Fitting a minibinder to an acidic helical surface

How can a small protein hold on to a surface crowded with carboxylates? Charged groups are well solvated, so pairing them brings an uncertain reward, and covering the nonpolar patches between them takes side chains of the right shape. That was the problem posed by a largely helical site on a bacterial protein annotated as containing a type I restriction enzyme HindI endonuclease subunit-like C-terminal domain.

The target sequence was: MSSRGAAFRASFNASAYQRGEKLGLTEEEAAFYDALGTNDSAVQALGDENLRFIAQELTRAIRENVTIDWTEREAVRARLRVMVKRILRKYGYPPDKQEAATRTVLEQAEVLCAEWAE

The starting minibinder, of 69 residues, was: SRERRIRRLRRKYYRLMARVRRFAGRSIREIRRNSDGPEAERAIASIAKMASRLLRYLYRRLKRKLAKL

The two are predicted to dock like this:
């Protein structure tokens, strides 16, 4: 491994952790990234780049499917659950420790949807 | 009235922030009950970081909405 490659990876990990932002992620995307990373087997299996991609896809999918009709809160909650599960499955998130990470991801998804819906 | 709209916005965002804090607290407590060591510490740090980012985001959103009233 070249010294440039090693320096990049070390800088990348430290920068992402310390600043929590600008490795191609917004604050809400970075929060999904952190939630996905609570599962060490997922980190080892998917790697940093795939976890960031999944976080971006979760944020995009939620933003595109937000409803502003608060009378549909149960329906929104159910749709979010289905959507999160589908994205995690589609992109290969490991199921063996999925429950706790999925719960964290769903809680953030519900908060974002509620914030974006008036 | 404007005062009513301000109270509604604050109530919404404070409720969302409280929800984030409660979930993060429950998750951290559950991890500590079930494990310790470096893996548990990393999971706790990730949840704390996630919560901190989401709280900061919600606070920024509240400020922006209040500025528009």
């Amino acid at each position: 491994m070249s010294s440039r490659g090693a320096a990049f990876r070390a800088s990348f990990n430290a920068s992402a952790y310390q600043r929590g932002e600008k490795l191609g992620l917004t604050e809400e995307e970075a929060a999904f990234y952190d939630a996905l990373g609570t599962n060490d087997s997922a980190v080892q299996a998917l790697g940093d780049e795939n976890l960031r991609f999944i976080a971006q896809e979760l944020t995009r999918a939620i933003r595109e499917n937000v409803t502003i009709d608060w009378t549909e809160r149960e329906a929104v909650r159910a749709r979010l659950r289905v959507m999160v599960k589908r994205i995690l499955r589609k992109y290969g998130y490991p199921p063996d420790k999925q429950e706790a990470a999925t719960r964290t991801v769903l809680e953030q998804a519900e908060v974002l949807c509620a914030e974006w819906a008036e | 009235s404007r005062e009513r709209r301000i109270r509604r916005l604050r109530r919404k965002y404070y409720r969302l922030m409280a929800r984030v804090r409660r979930f993060a607290g429950r998750s951290i407590r559950e991890i500590r009950r079930n494990s310790d060591g470096p893996e548990a510490e990393r999971a706790i740090a990730s949840i704390a970081k996630m919560a901190s980012r989401l709280l900061r985001y919600l606070y920024r959103r509240l400020k922006r909405k209040l500025a528009k009233l």

All structures were modelled, and every gain, loss or tie in binding was computed rather than measured. Each variant was built on the best design so far, the baseline, and compared with it. Changes always refer to the binder, which met the target through two helices.

The first variant, Y13H with L54I, was predicted to bind much more weakly. On the binder's first helix, Y13 had hydrogen-bonded to the target's E115; on its second, L54 had rested against the target's Q108. A shorter ring might miss that bond, and a beta-branched side chain might fit poorly, but no reliable pose emerged to tell. The baseline stayed.

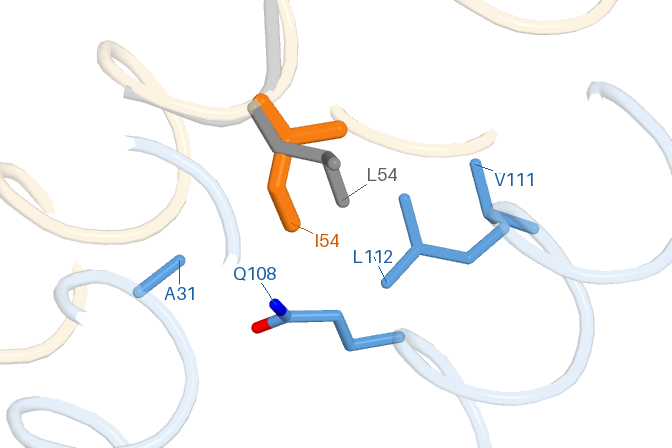
L54I overlaid on the earlier pose, with the old side chain gray, the new one orange and target residues A31, Q108, V111 and L112 blue. Each close-up shows one of several predicted models, with close polar atoms joined by dashes; a bond that most other predictions lack is treated as absent in the text.

F23N with L54M was predicted to bind more tightly. Asparagine on the first helix kept phenylalanine's contact with the target's E107 but gave up T104. Methionine extended leucine's contact with the target's Q108 to V111 and L112, plausibly because its flexible chain could settle against that nonpolar patch. Neither change could be credited alone, and both entered the baseline.

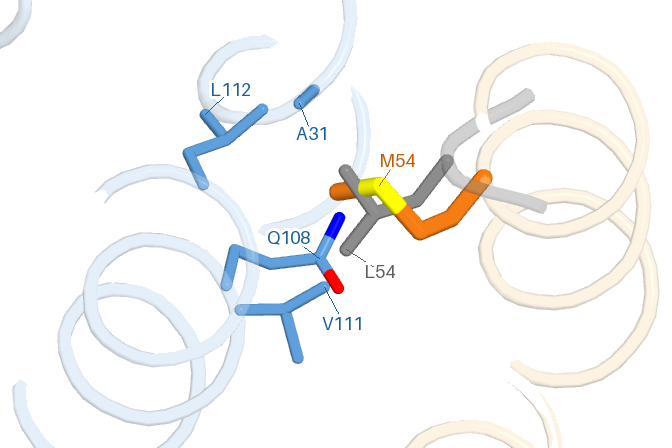
L54M beside target residues A31, Q108, V111 and L112.

Predicted binding was much weaker with R26Q and R53I, which were discarded. R26, on the first helix, had formed a salt bridge with the target's E107, and glutamine made no lasting contact. R53, on the second, had bridged to the target's E21 and D34, whereas isoleucine merely lay against Y17 and D34. Removing these charge partners probably cost the design.

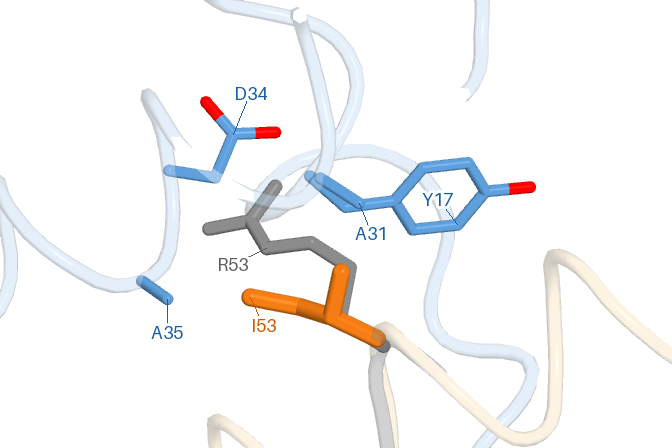
R53I near target residues Y17, A31, D34 and A35, with the old binder overlaid on the new pose.

M54A with Y57R also gave much weaker predicted binding and was dropped. The binder's Y57 had lain across the target's E27, L112 and E115, hydrogen-bonding to E115. No credible pose was found, but trimming methionine and replacing the nearby ring presumably removed packing that an added positive charge could not replace.

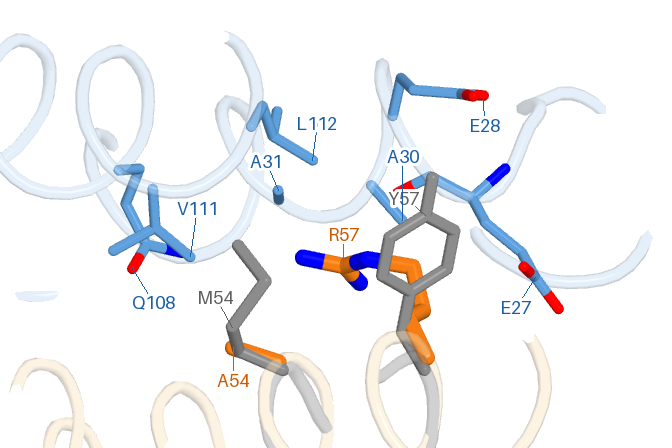
Y57R and M54A overlaid on the earlier pose, near target residues E27, Q108, V111 and L112.

S46A and K49H, both on the second helix, were together predicted to tighten binding and joined the baseline. Alanine touched the target's T38 as serine had. Lysine had no stable partner, and histidine only grazed the target's D34, while the binder's L16 gained contact with the target's A114. These small differences explained little, though alanine's preference for helices may have helped.

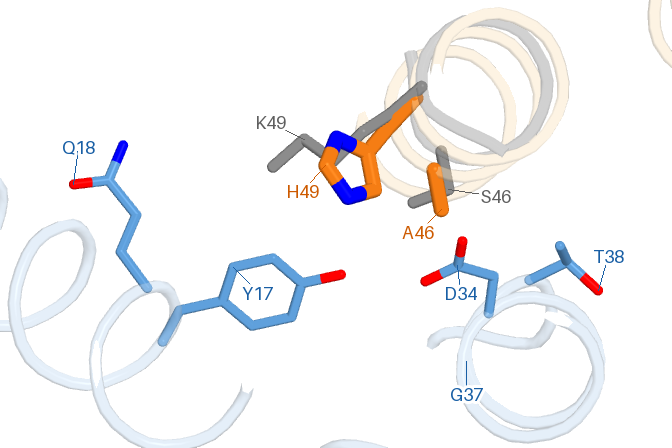
K49H and S46A near target residues Y17, D34 and T38.

The variant carrying E39Y and Y57V was predicted to bind more weakly and was set aside. Tyrosine at 39, on the second helix, removed a negative charge near the target's D40 but scarcely reached that residue. Valine at 57 kept contact with the target's E27 and lost L112 and E115, which seemed the likelier cost.

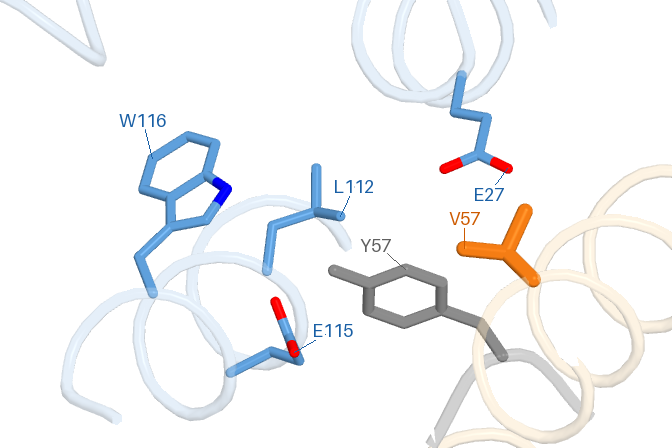
Y57V beside target residues E27, L112, E115 and W116.

With R42K and M54N, the model predicted much weaker binding. Lysine, on the second helix, still touched the target's D40 but lacked arginine's salt bridge. Asparagine hydrogen-bonded to the target's Q108 and touched V111, yet lost L112, and the binder shifted. A polar bond seemed a poor trade for nonpolar packing, and neither change was kept.

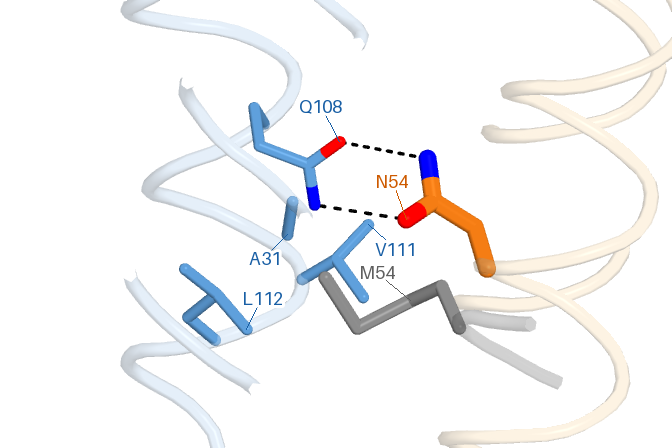
M54N beside target residues A31, Q108, V111 and L112.

E30N with R42T left predicted binding about the same, so the baseline stood. The binder's E30, on the first helix, lost its salt bridge to the target's R103. Threonine at 42 touched the target's R9 and D40 without pairing charges. Both bridges looked dispensable, pointing to M54N as the previous variant's main liability.

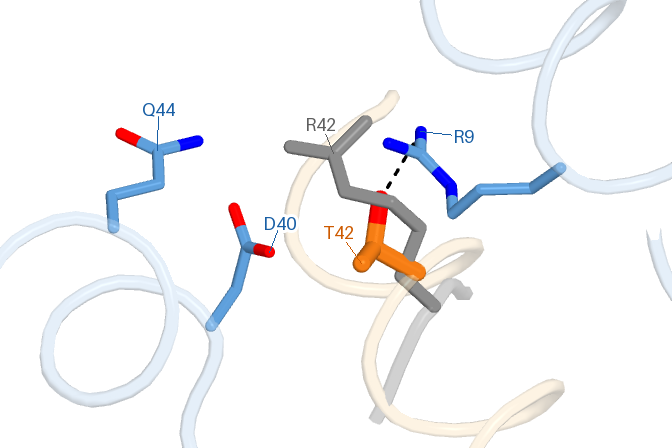
R42T near target residues R9, D40 and Q44.

N23R with H49Y was predicted to bind far more weakly and was rejected. Arginine added a salt bridge to the target's E110 and a hydrogen bond to the backbone of E107. Tyrosine reached the target's F12, Y17 and Q18, well beyond histidine's light touch on D34. But the pose moved, and the binder's R26 and R42 lost contacts with the target's E107 and D40, respectively. The larger side chains may have gained partners at the expense of the overall fit.

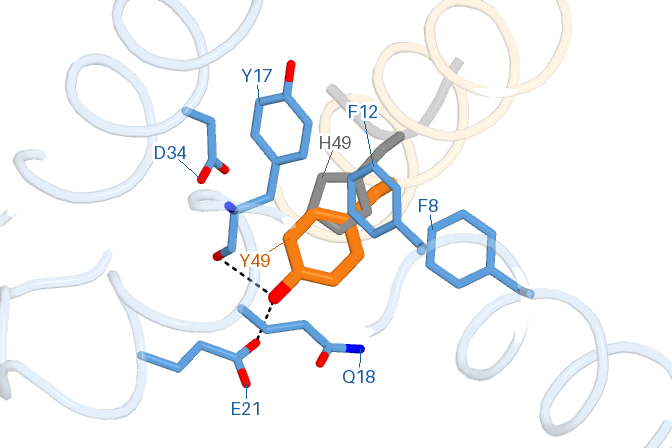
H49Y near target residues F12, Y17, Q18 and D34.

R53K and Y57S together made predicted binding much weaker, and the baseline held. Arginine had touched the target's A30 and paired with D34; lysine kept the charge but lacked the broad guanidinium group. Serine was probably too short to span the target's E27, L112 and E115 as tyrosine had. Without a dependable pose, the blame could not be divided.

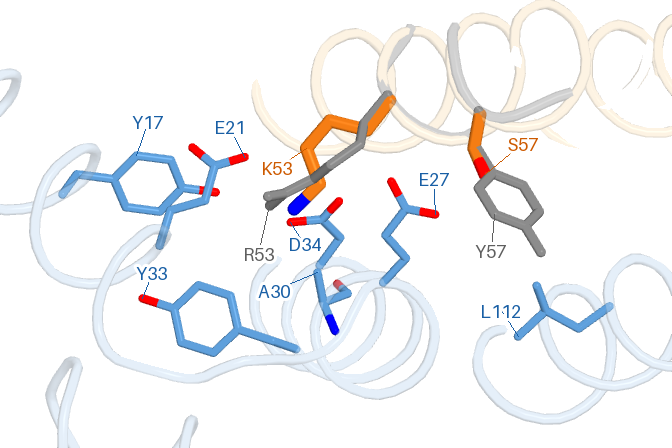
R53K and Y57S overlaid on the earlier pose, near target residues E27, A30, D34 and L112.

For I47V with R60K, both on the second helix, predicted binding was essentially unchanged, and the pair was not adopted. Valine still touched the target's T38, and lysine preserved the salt bridge to its E27. Here either basic side chain seemed adequate.

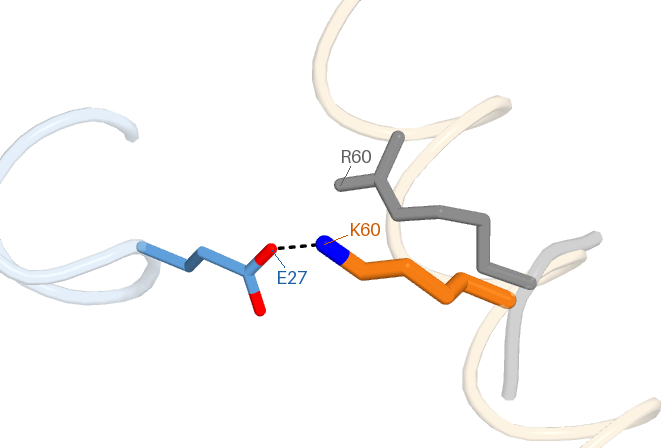
R60K beside target residue E27.

R53K paired with R61N was predicted to bind much more weakly and went no further. Binder residues R53 and R61, on the second helix, had formed salt bridges with the target's D34 and E115, respectively. The variant had no convincing pose. Suspicion fell again on lysine at 53, although a neutral asparagine at 61 could also have been responsible.

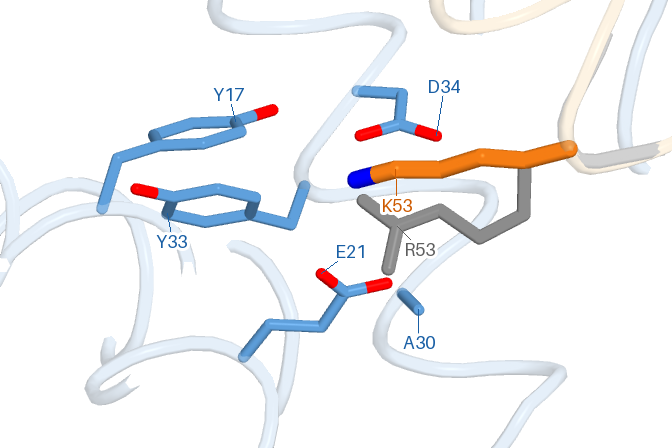
R53K overlaid on the earlier pose, near target residues Y17, E21, A30 and D34.

Tighter binding was predicted for A43N with I47F, and this variant became the baseline. On the second helix, alanine had only brushed the target's T38, while asparagine hydrogen-bonded to the backbone of D40. Phenylalanine lay against the target's T38 as isoleucine had, and the binder's M50 lost that contact. The new bond, the broader ring or both may have secured this edge of the site.

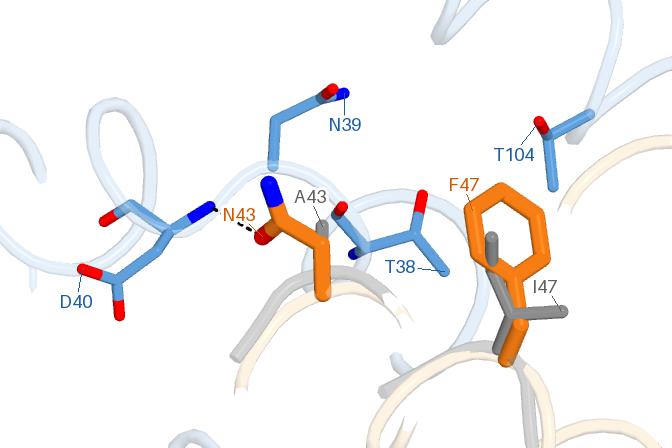
I47F and A43N near target residues T38, N39, D40 and T104.

E39Y with A45N made no appreciable difference to predicted binding and was not retained. Tyrosine again hardly touched the target's D40, and position 45, on the second helix, had no steady partner before or after. Relieving the like-charge encounter apparently bought little. This tie also implicated Y57V in the earlier loss with E39Y.

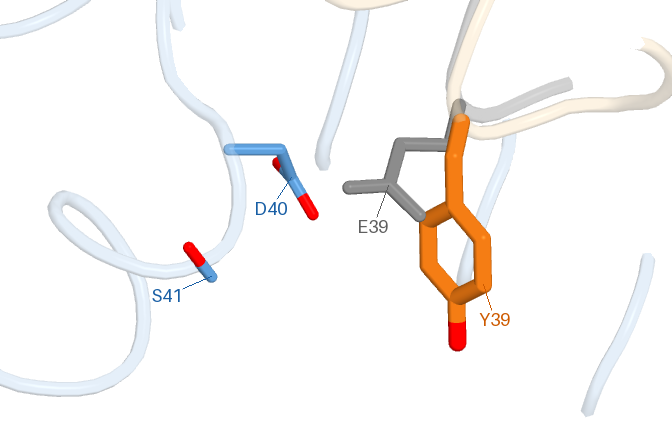
E39Y near target residues D40 and S41.

N23D with R61K was predicted to weaken binding greatly, leaving the baseline in place. Aspartate still touched the target's E107 but now set one negative charge beside another. Lysine touched the target's E115 without arginine's salt bridge. Either electrostatic penalty could have mattered.

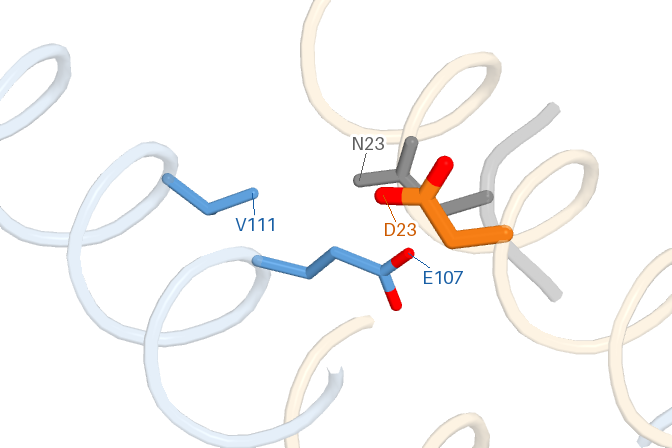
N23D beside target residues E107 and V111.

The variant with L16F and M54K was expected to bind much more weakly and was discarded. L16, on the first helix, had fitted against the target's A114 and E115, and M54 against V111 and L112. No trustworthy pose resulted, so crowding by the ring and burial of lysine's charge remained conjectures.

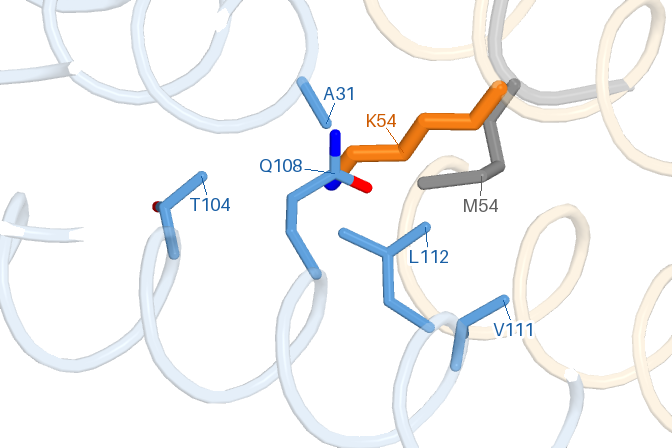
M54K overlaid on the earlier pose, near target residues Q108, V111 and L112.

Much weaker binding was likewise predicted for H49M with M54D, and neither was kept. Histidine had had only a marginal contact with the target's D34 to lose, whereas aspartate brought a short, charged side chain to the position facing V111 and L112. That seemed the greater problem, though the model settled on no clear pose.

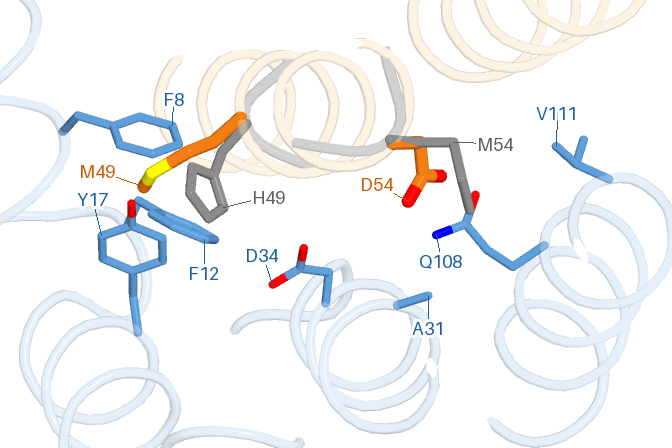
H49M and M54D overlaid on the earlier pose, near target residues Y17, D34, Q108 and V111.

E30Y with R42H was predicted to bind about as tightly as the baseline, which remained. Tyrosine gave up the salt bridge to the target's R103. Histidine exchanged the bridge to the target's D40 for hydrogen bonds and packing with Y17 and D40. Both positions again appeared tolerant.

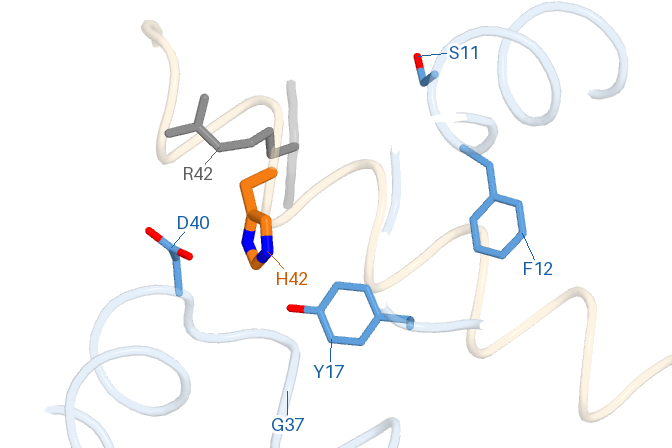
R42H near target residues F12, Y17, G37 and D40.

F47M with R53D was predicted to bind far more weakly and was not carried forward. Methionine touched the target's T104 instead of T38. Aspartate forfeited the salt bridges to the target's E21 and D34 and placed a like charge near D34. The binder shifted, and its N43 lost the backbone hydrogen bond. The charge reversal was the likelier cause.

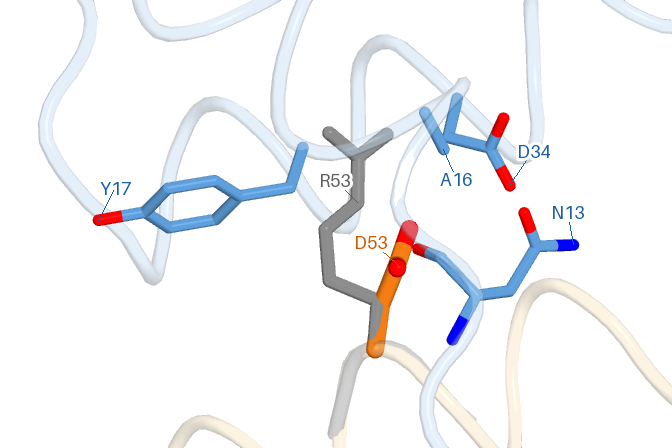
R53D near target residues Y17 and D34, with the old binder overlaid on the new pose.

The best design overall therefore carried F23N, A43N, S46A, I47F, K49H and L54M. It had a confidently modelled interface and was predicted to bind much more tightly than the start.

Its sequence was: SRERRIRRLRRKYYRLMARVRRNAGRSIREIRRNSDGPEAERNIAAFAHMASRMLRYLYRRLKRKLAKL

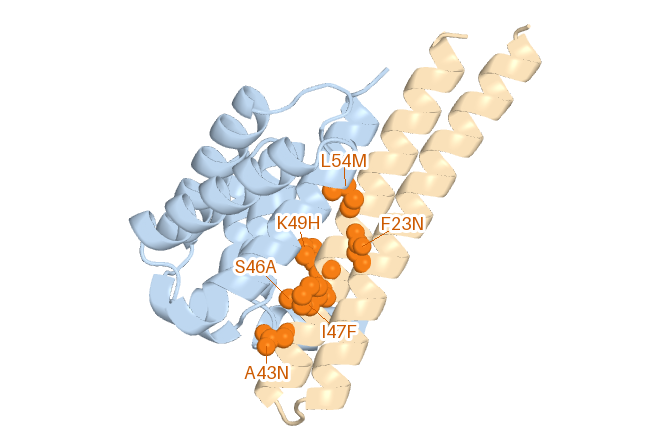
The final complex, with the target pale blue, the binder pale orange and side chains that differ from the start shown as orange spheres.

What, then, did this target want? Because changes came in pairs, the lessons were inferences. The predictions favored a nonpolar center on the binder's second helix, with flexible methionine at 54 against the target's V111 and L112, and tyrosine at 57 reaching L112 and E115. Around it they favored arginine at 53 for the target's E21 and D34, and at 61 for E115, while either arginine or lysine served at 60. They also favored neutral asparagine at 23, asparagine at 43 for the target's backbone, and alanine at 46 and phenylalanine at 47 against its T38. Binder residues Y13, L16 and M50 supplied further packing, while positions 30, 39, 42 and 45 allowed some freedom.

The predictions argued against small, polar, charged or beta-branched replacements at 54, against losing the ring at 57, and against either charge at 23. Even lysine appeared unable to stand in for arginine at 53 or 61. On this acidic surface, they favored positive charge of the right shape and position, arranged around a well-fitted nonpolar center.